Mutating a nanobody against a haloarchaeal TIM barrel protein

The target was the xylose isomerase-like TIM barrel domain-containing protein from Haloferax sp. Atlit-12N.

Target sequence: MDTVVLPYLDAAHFDSAEAVTETAALVESVAVPLKDAGFDFCYHNHDHELTSVSGEYETALDLLAAELETVDLELDVGWVQAAGHDPVTFLERHADHIDLVHAKDIVTATRTPVEAGTGDVDFKAIEVAVRDAGCSWAIYEHDSPSDPLDSLSHGAGFLSAWKKR

Starting nanobody, numbered sequentially along the chain: QVQLVESGGGLVQAGGSLRLSCAASGYISRIVSMGWYRQAPGKERELVAGIIPMFGFEYYADSVKGRFTISRDNAKNTVYLQMNSLKPEDTAVYYCAAIVNYRGIKYYWGQGTQVTVSS

Every structure and every effect on binding described here was predicted by computation, and none was measured.

The first round introduced Met54Gln into the starting nanobody, which served as the initial template, and predicted affinity fell. Met54, in CDR2, had rested against Leu26 on a helix of the target. With glutamine there, the complex could not be modelled reliably. The two side chains are similar in length, so the likely fault lay in offering a polar amide to a leucine that could not hydrogen-bond with it. Met54 was retained.

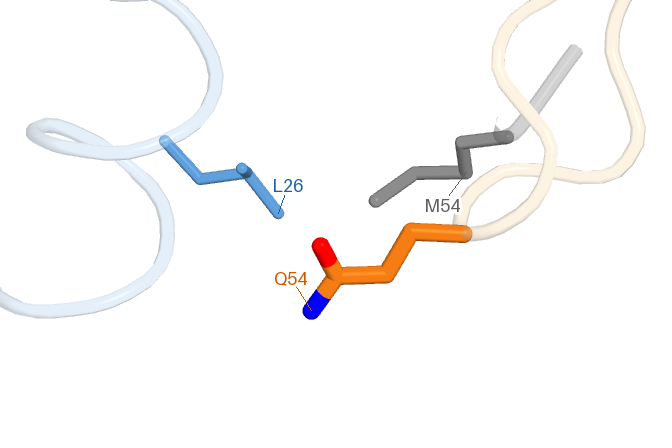
Met54Gln beside target Leu26, with the old side chain in gray, the new one in orange and the target in blue. Dashes in these pictures mark polar contacts in a single prediction; the discussion ignores those that don't recur across predictions.

In the second round, Ser33Lys was predicted to impair binding severely. The small CDR1 serine had lain against the target's Pro33, whereas the lysine variant had no dependable placement on the target. A long, charged side chain probably found neither room nor a partner for its charge so close to the proline ring. The template was unchanged.

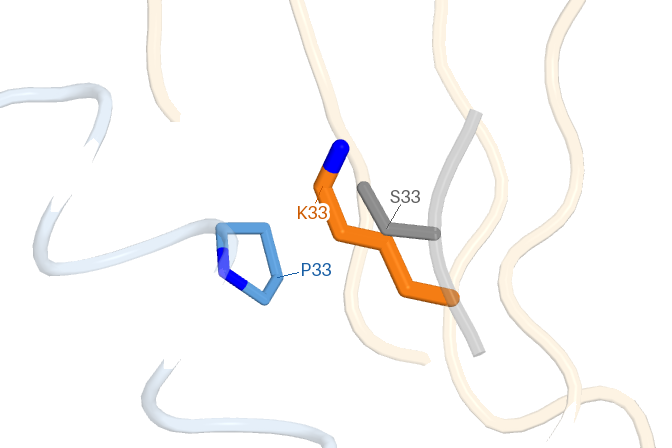
Ser33Lys next to target Pro33.

The third round combined Ser33Arg/Ile52Asp, and the variant was far inferior by the score. Ser33 had touched the target's Pro33, and Ile52 of CDR2 had met its Val30 and Leu34. No credible binding arrangement emerged once both were charged. Arginine may have crowded the proline, and aspartate would be costly to strip of water among hydrocarbon side chains, but the blame could not be divided. Both mutations were discarded.

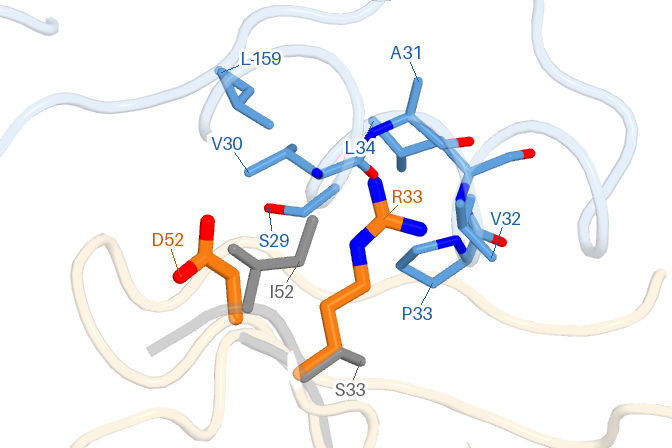
Ser33Arg/Ile52Asp laid onto the template's pose, with target residues including Val30, Pro33 and Leu34.

With Ile99Val/Lys106Glu in the fourth round, predicted affinity rose. Both positions belong to CDR3. Valine, one carbon smaller than isoleucine, preserved the contact with the target's Pro33, while neither lysine nor glutamate at 106 engaged the target consistently. The contacts therefore did not explain the gain, and neither mutation could be credited alone. The double mutant became the template.

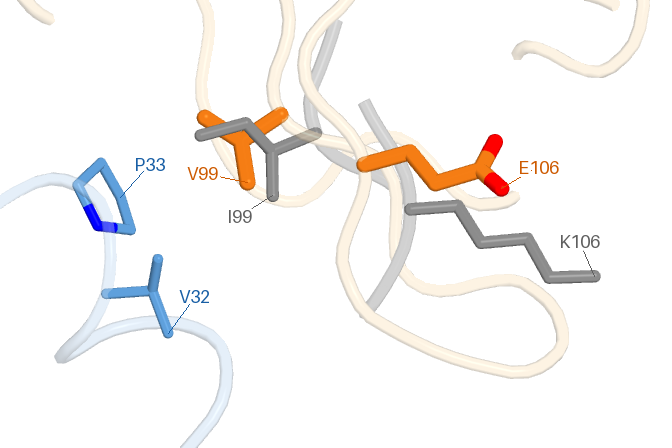
Ile99Val/Lys106Glu, shown with target Val32 and Pro33.

Phe55Thr, in the fifth round, was predicted to diminish binding greatly. The CDR2 phenylalanine had spanned the target's Leu6, Leu9 and Val30, which come from a strand, a loop and a helix. The threonine variant could not be positioned with any certainty. Its short, partly polar side chain presumably covered too little of this hydrophobic patch, and Phe55 stayed.

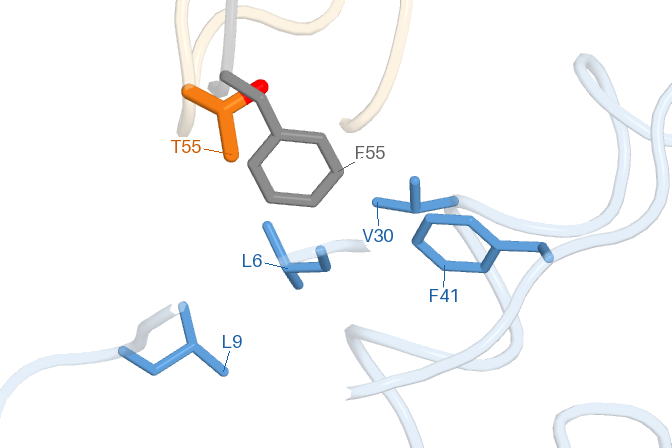
Phe55Thr among target Leu6, Leu9, Val30 and Phe41.

The sixth round tested Tyr59Leu, which lowered predicted affinity. Tyr59 of CDR2 had contacted the target's Leu34, Ala37 and Phe39. Leucine kept the first two and added Pro33, but lost Phe39, and the nanobody shifted on the target. Its framework Tyr37 now touched and hydrogen-bonded to target Asp36, and its Ile105 reached target Glu28, while its Val99 left target Pro33. The new contacts evidently did not make up for the losses, suggesting that the aromatic ring's reach toward Phe39 helped to seat the nanobody. The mutation was dropped.

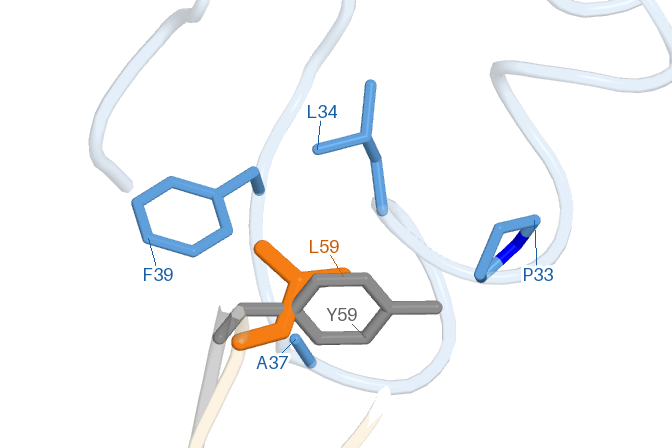
Tyr59Leu with target Pro33, Leu34, Ala37 and Phe39, the old nanobody laid onto the new pose.

In the seventh round, Glu58Arg was predicted to improve binding. Neither residue at this CDR2 position made a lasting contact with the target, but its neighbors adjusted. Met54 gained the target's Leu6 and Val30, and Phe55 exchanged target Val30 for Val4. The benefit may have come from this repacking, or from replacing a negative charge with a positive one near an acidic protein. Either effect would have been indirect. Arg58 entered the template.

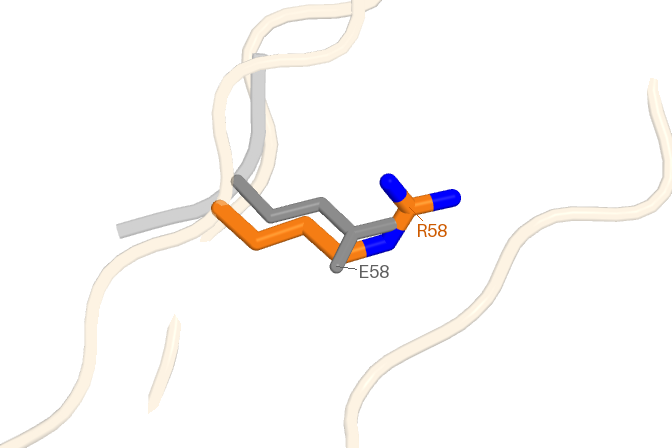
Glu58Arg, with no target residue near enough to be drawn.

Ile105Pro followed in the eighth round and proved superior by the score. Proline touched the same helical target residues as isoleucine had, Ser29 and Val32, so the gain involved no new partner. Because its ring restricts the backbone, proline may have steadied CDR3 in a suitable shape while still presenting a nonpolar surface. It was carried forward.

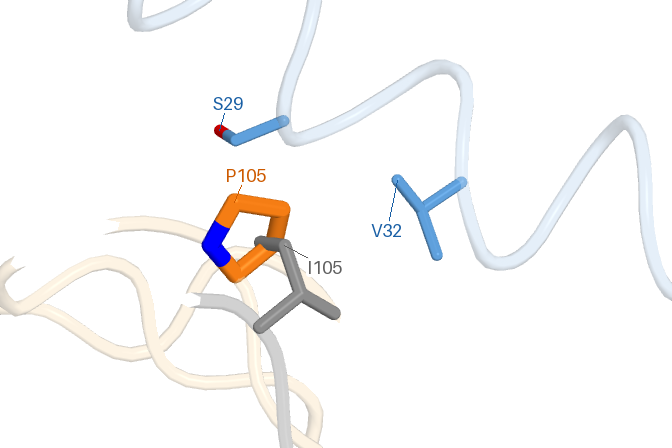
Ile105Pro against target Ser29 and Val32.

The ninth round paired Pro53Ile/Gly56Ser and left predicted affinity essentially unchanged. Neither CDR2 position held on to the target before or after mutation. Nearby, Ile52 picked up the target's Pro33 and Met54 let go of its Val30. Proline and glycine often determine the shape of a turn, yet this loop appeared to tolerate replacing both. The template was kept.

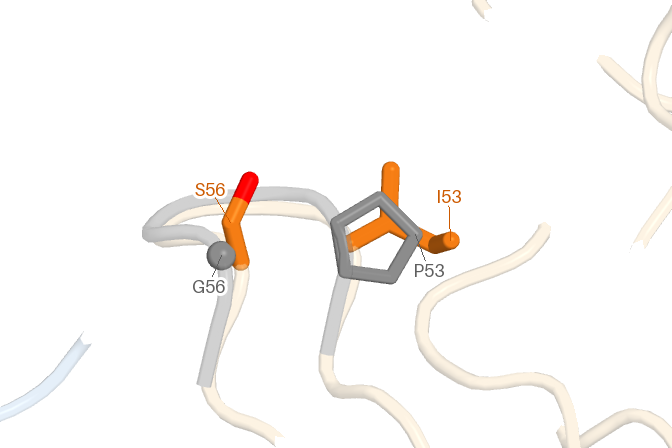
Pro53Ile/Gly56Ser, with the old nanobody laid onto the new pose and no target residue close enough to show.

Ile52Leu, in the tenth round, was predicted to impair binding. Leucine still met the target's Val30 and Leu34, but Met54 lost target Leu6 and Val30, and Phe55 moved from target Val4 back to Val30. This reversed the contact changes that had accompanied Arg58. Leucine branches one carbon farther from the backbone than isoleucine, and that difference in shape seemed enough to disturb the neighboring side chains. Ile52 remained.

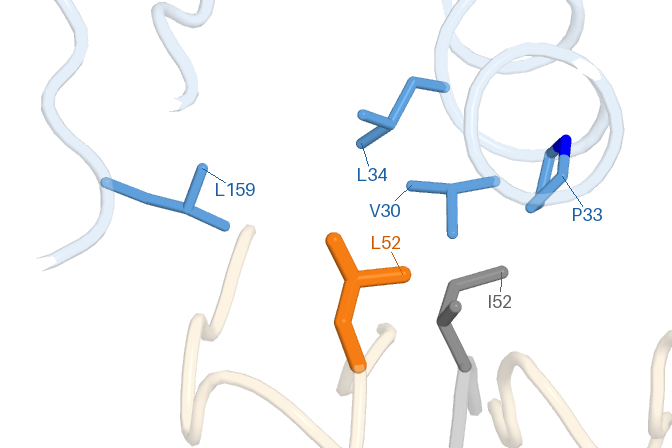
Ile52Leu with target Val30, Pro33, Leu34 and Leu159.

For Phe57Asp/Pro105Leu in the eleventh round, predicted affinity fell steeply. Phe57 of CDR2 had nestled against the target's Val4, Leu34 and Phe39, and Pro105 against its Ser29 and Val32. The modelling gave no trustworthy complex for the variant. A carboxylate in place of a ring among hydrophobic residues was the more plausible cause, since position 105 had earlier accommodated isoleucine, although the two mutations were not separated. Neither was adopted.

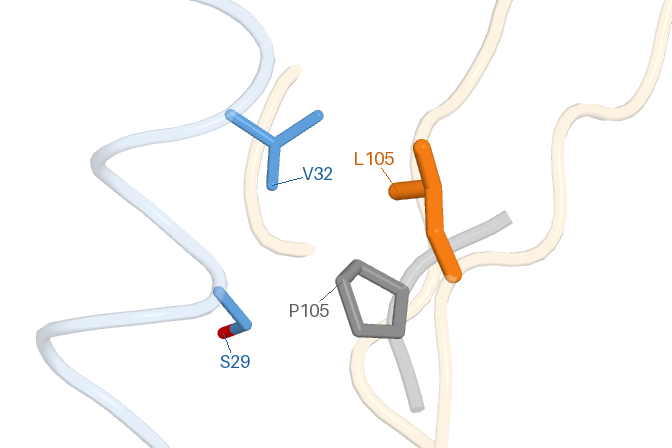
The Pro105Leu mutation laid onto the template's pose, beside target Ser29 and Val32.

The twelfth round made Ile28Thr, with no appreciable effect on predicted binding. This CDR1 position formed no persistent target contact with either side chain. Exchanging a hydrophobic residue for a more polar one apparently mattered little outside the interface, and the template kept Ile28.

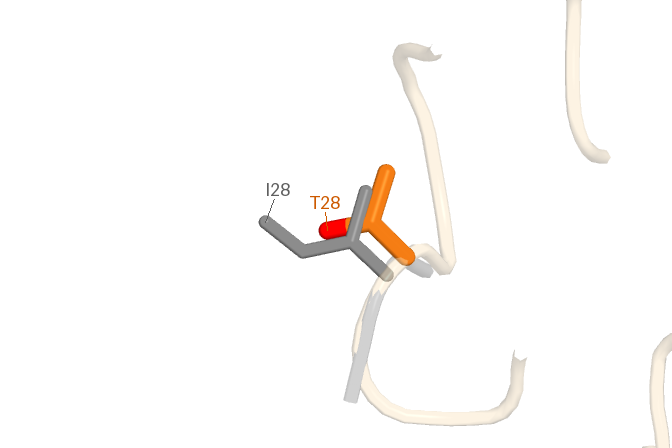
Ile28Thr, with no target residue in drawing range.

Gly56Ser was tested alone in the thirteenth round and came out about level with the template by the score. Like glycine, serine stayed out of steady contact with the target. The loop thus seemed to accept a small side chain here without profiting from it, and the mutation was not kept.

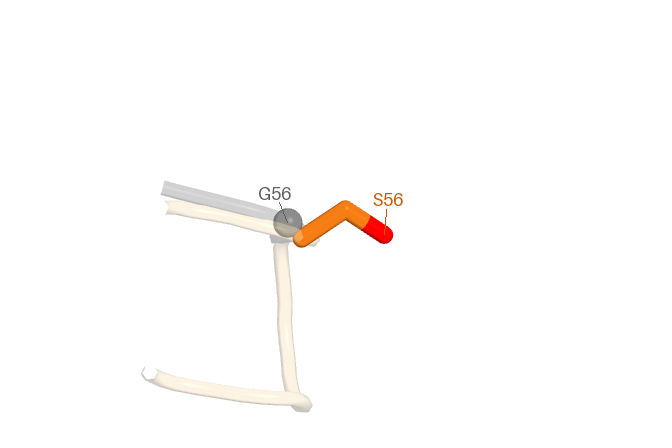
Gly56Ser, with no target residue close enough to appear.

In the fourteenth round, Ser33Arg/Tyr59Glu was predicted to diminish binding sharply. The mutations replaced the serine beside target Pro33 and the tyrosine against target Leu34, Ala37 and Phe39, and left the nanobody's placement unresolved. Either could have been responsible, as both brought charge to nonpolar surface and both positions had fared poorly when mutated alone. The template stood.

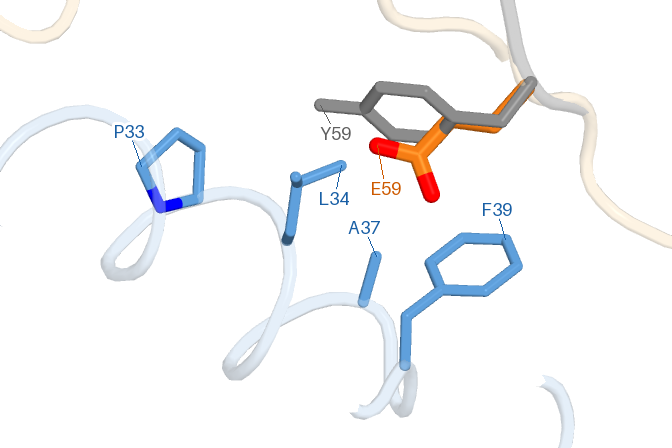
The Tyr59Glu mutation laid onto the template's pose, with target Pro33, Leu34, Ala37 and Phe39.

The fifteenth round introduced Phe55Leu/Pro105Lys, and predicted affinity held roughly steady. Phe55 had by then been contacting the target's Val4, Leu6, Pro7 and Phe41. Leucine retained Leu6 and Phe41, gave up the other two and reached Val30. Lys105 preserved the contacts with target Ser29 and Val32, added Glu28 and formed a salt bridge with Glu69. Elsewhere, the nanobody's Val99 and Tyr107 gained target Val32, while Met54 lost target Val30 and Tyr59 lost target Leu34. Leucine apparently could cover the hydrophobic patch as threonine could not, but a gain from one mutation may have hidden a loss from the other. The pair was not carried forward.

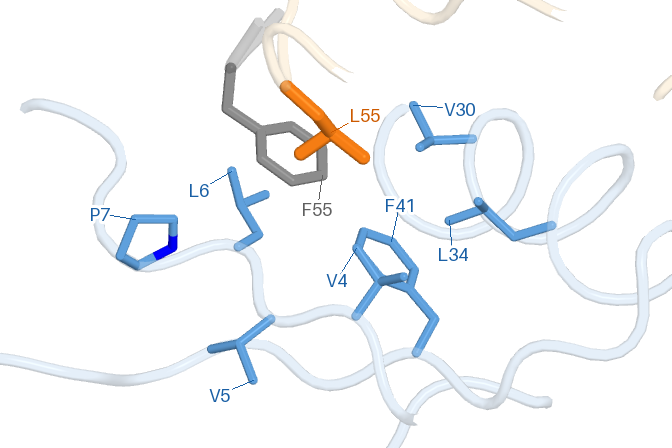
The Phe55Leu mutation amid target residues including Val4, Leu6, Pro7, Val30 and Phe41.

Pro53Ile on its own, in the sixteenth round, made little difference to predicted binding. Neither side chain engaged the target consistently. Met54 again lost target Val30, which suggested that this particular contact was dispensable. Pro53 stayed in the template.

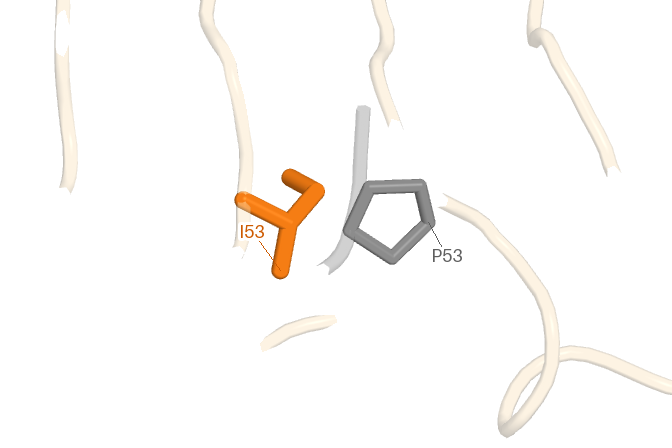
Pro53Ile, with no target residue near enough to show.

The seventeenth round made Phe57Thr, and predicted affinity fell. Where the ring had contacted the target's Val4, Leu34 and Phe39, threonine only grazed Val4. The nanobody also lost the contacts of Ser33 with target Pro33, Ile52 with target Leu34 and Met54 with target Leu6. Its Lys65 gained a salt bridge to target Asp2 and its Tyr107 touched target Pro33, but these did not compensate. The ring probably both filled hydrophobic space and supported its neighbors, and it was retained.

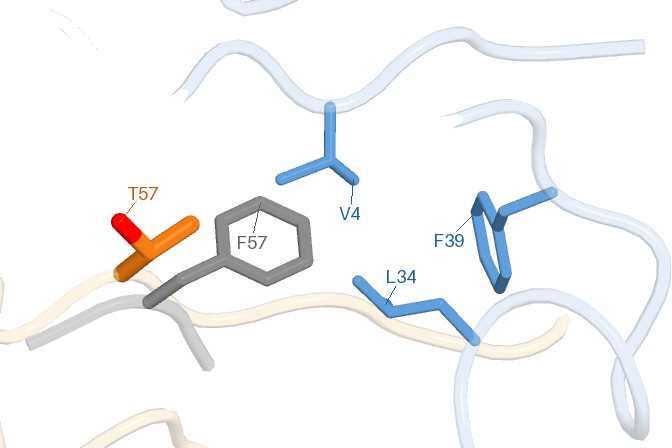
Phe57Thr with target Val4, Leu34 and Phe39.

The best design overall was therefore the template from the eighth round, carrying Glu58Arg/Ile99Val/Ile105Pro/Lys106Glu. It was far superior to the starting nanobody by the score, although its modelled interface was only moderately certain.

Final sequence: QVQLVESGGGLVQAGGSLRLSCAASGYISRIVSMGWYRQAPGKERELVAGIIPMFGFRYYADSVKGRFTISRDNAKNTVYLQMNSLKPEDTAVYYCAAVVNYRGPEYYWGQGTQVTVSS

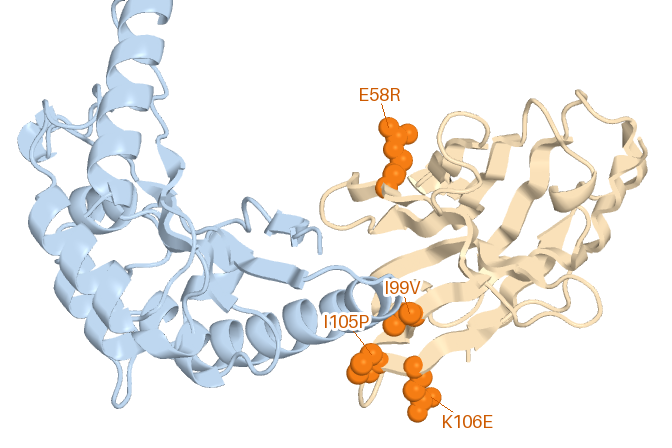
The whole final complex, with the target in pale blue, the nanobody in pale orange and the side chains that differ from the start as orange spheres.

Against this target, the predictions favored a hydrophobic CDR2 laid across the helical residues Leu26, Val30 and Leu34 and the adjoining Val4, Leu6, Phe39 and Phe41. On the nanobody, that meant isoleucine rather than leucine at 52, nonpolar methionine at 54, a large hydrophobic side chain at 55, and aromatic rings at 57 and 59. Small Ser33 and Val99 suited the approach to the target's Pro33, and proline at 105 suited its Ser29 and Val32. The nanobody's Val32, Leu47, Asn101 and Tyr107, the last hydrogen-bonded to target Asp36, completed the interface but were never varied.

The predictions also favored Arg58 and, together with Val99, Glu106, although neither charged residue made steady contact with the target. They were indifferent to the mutations tried at 28, 53 and 56. They argued against long, charged side chains at 33 and against polar or charged replacements in the hydrophobic face of CDR2, and the variants that gained a salt bridge at the rim while losing nonpolar contacts were predicted to bind no better.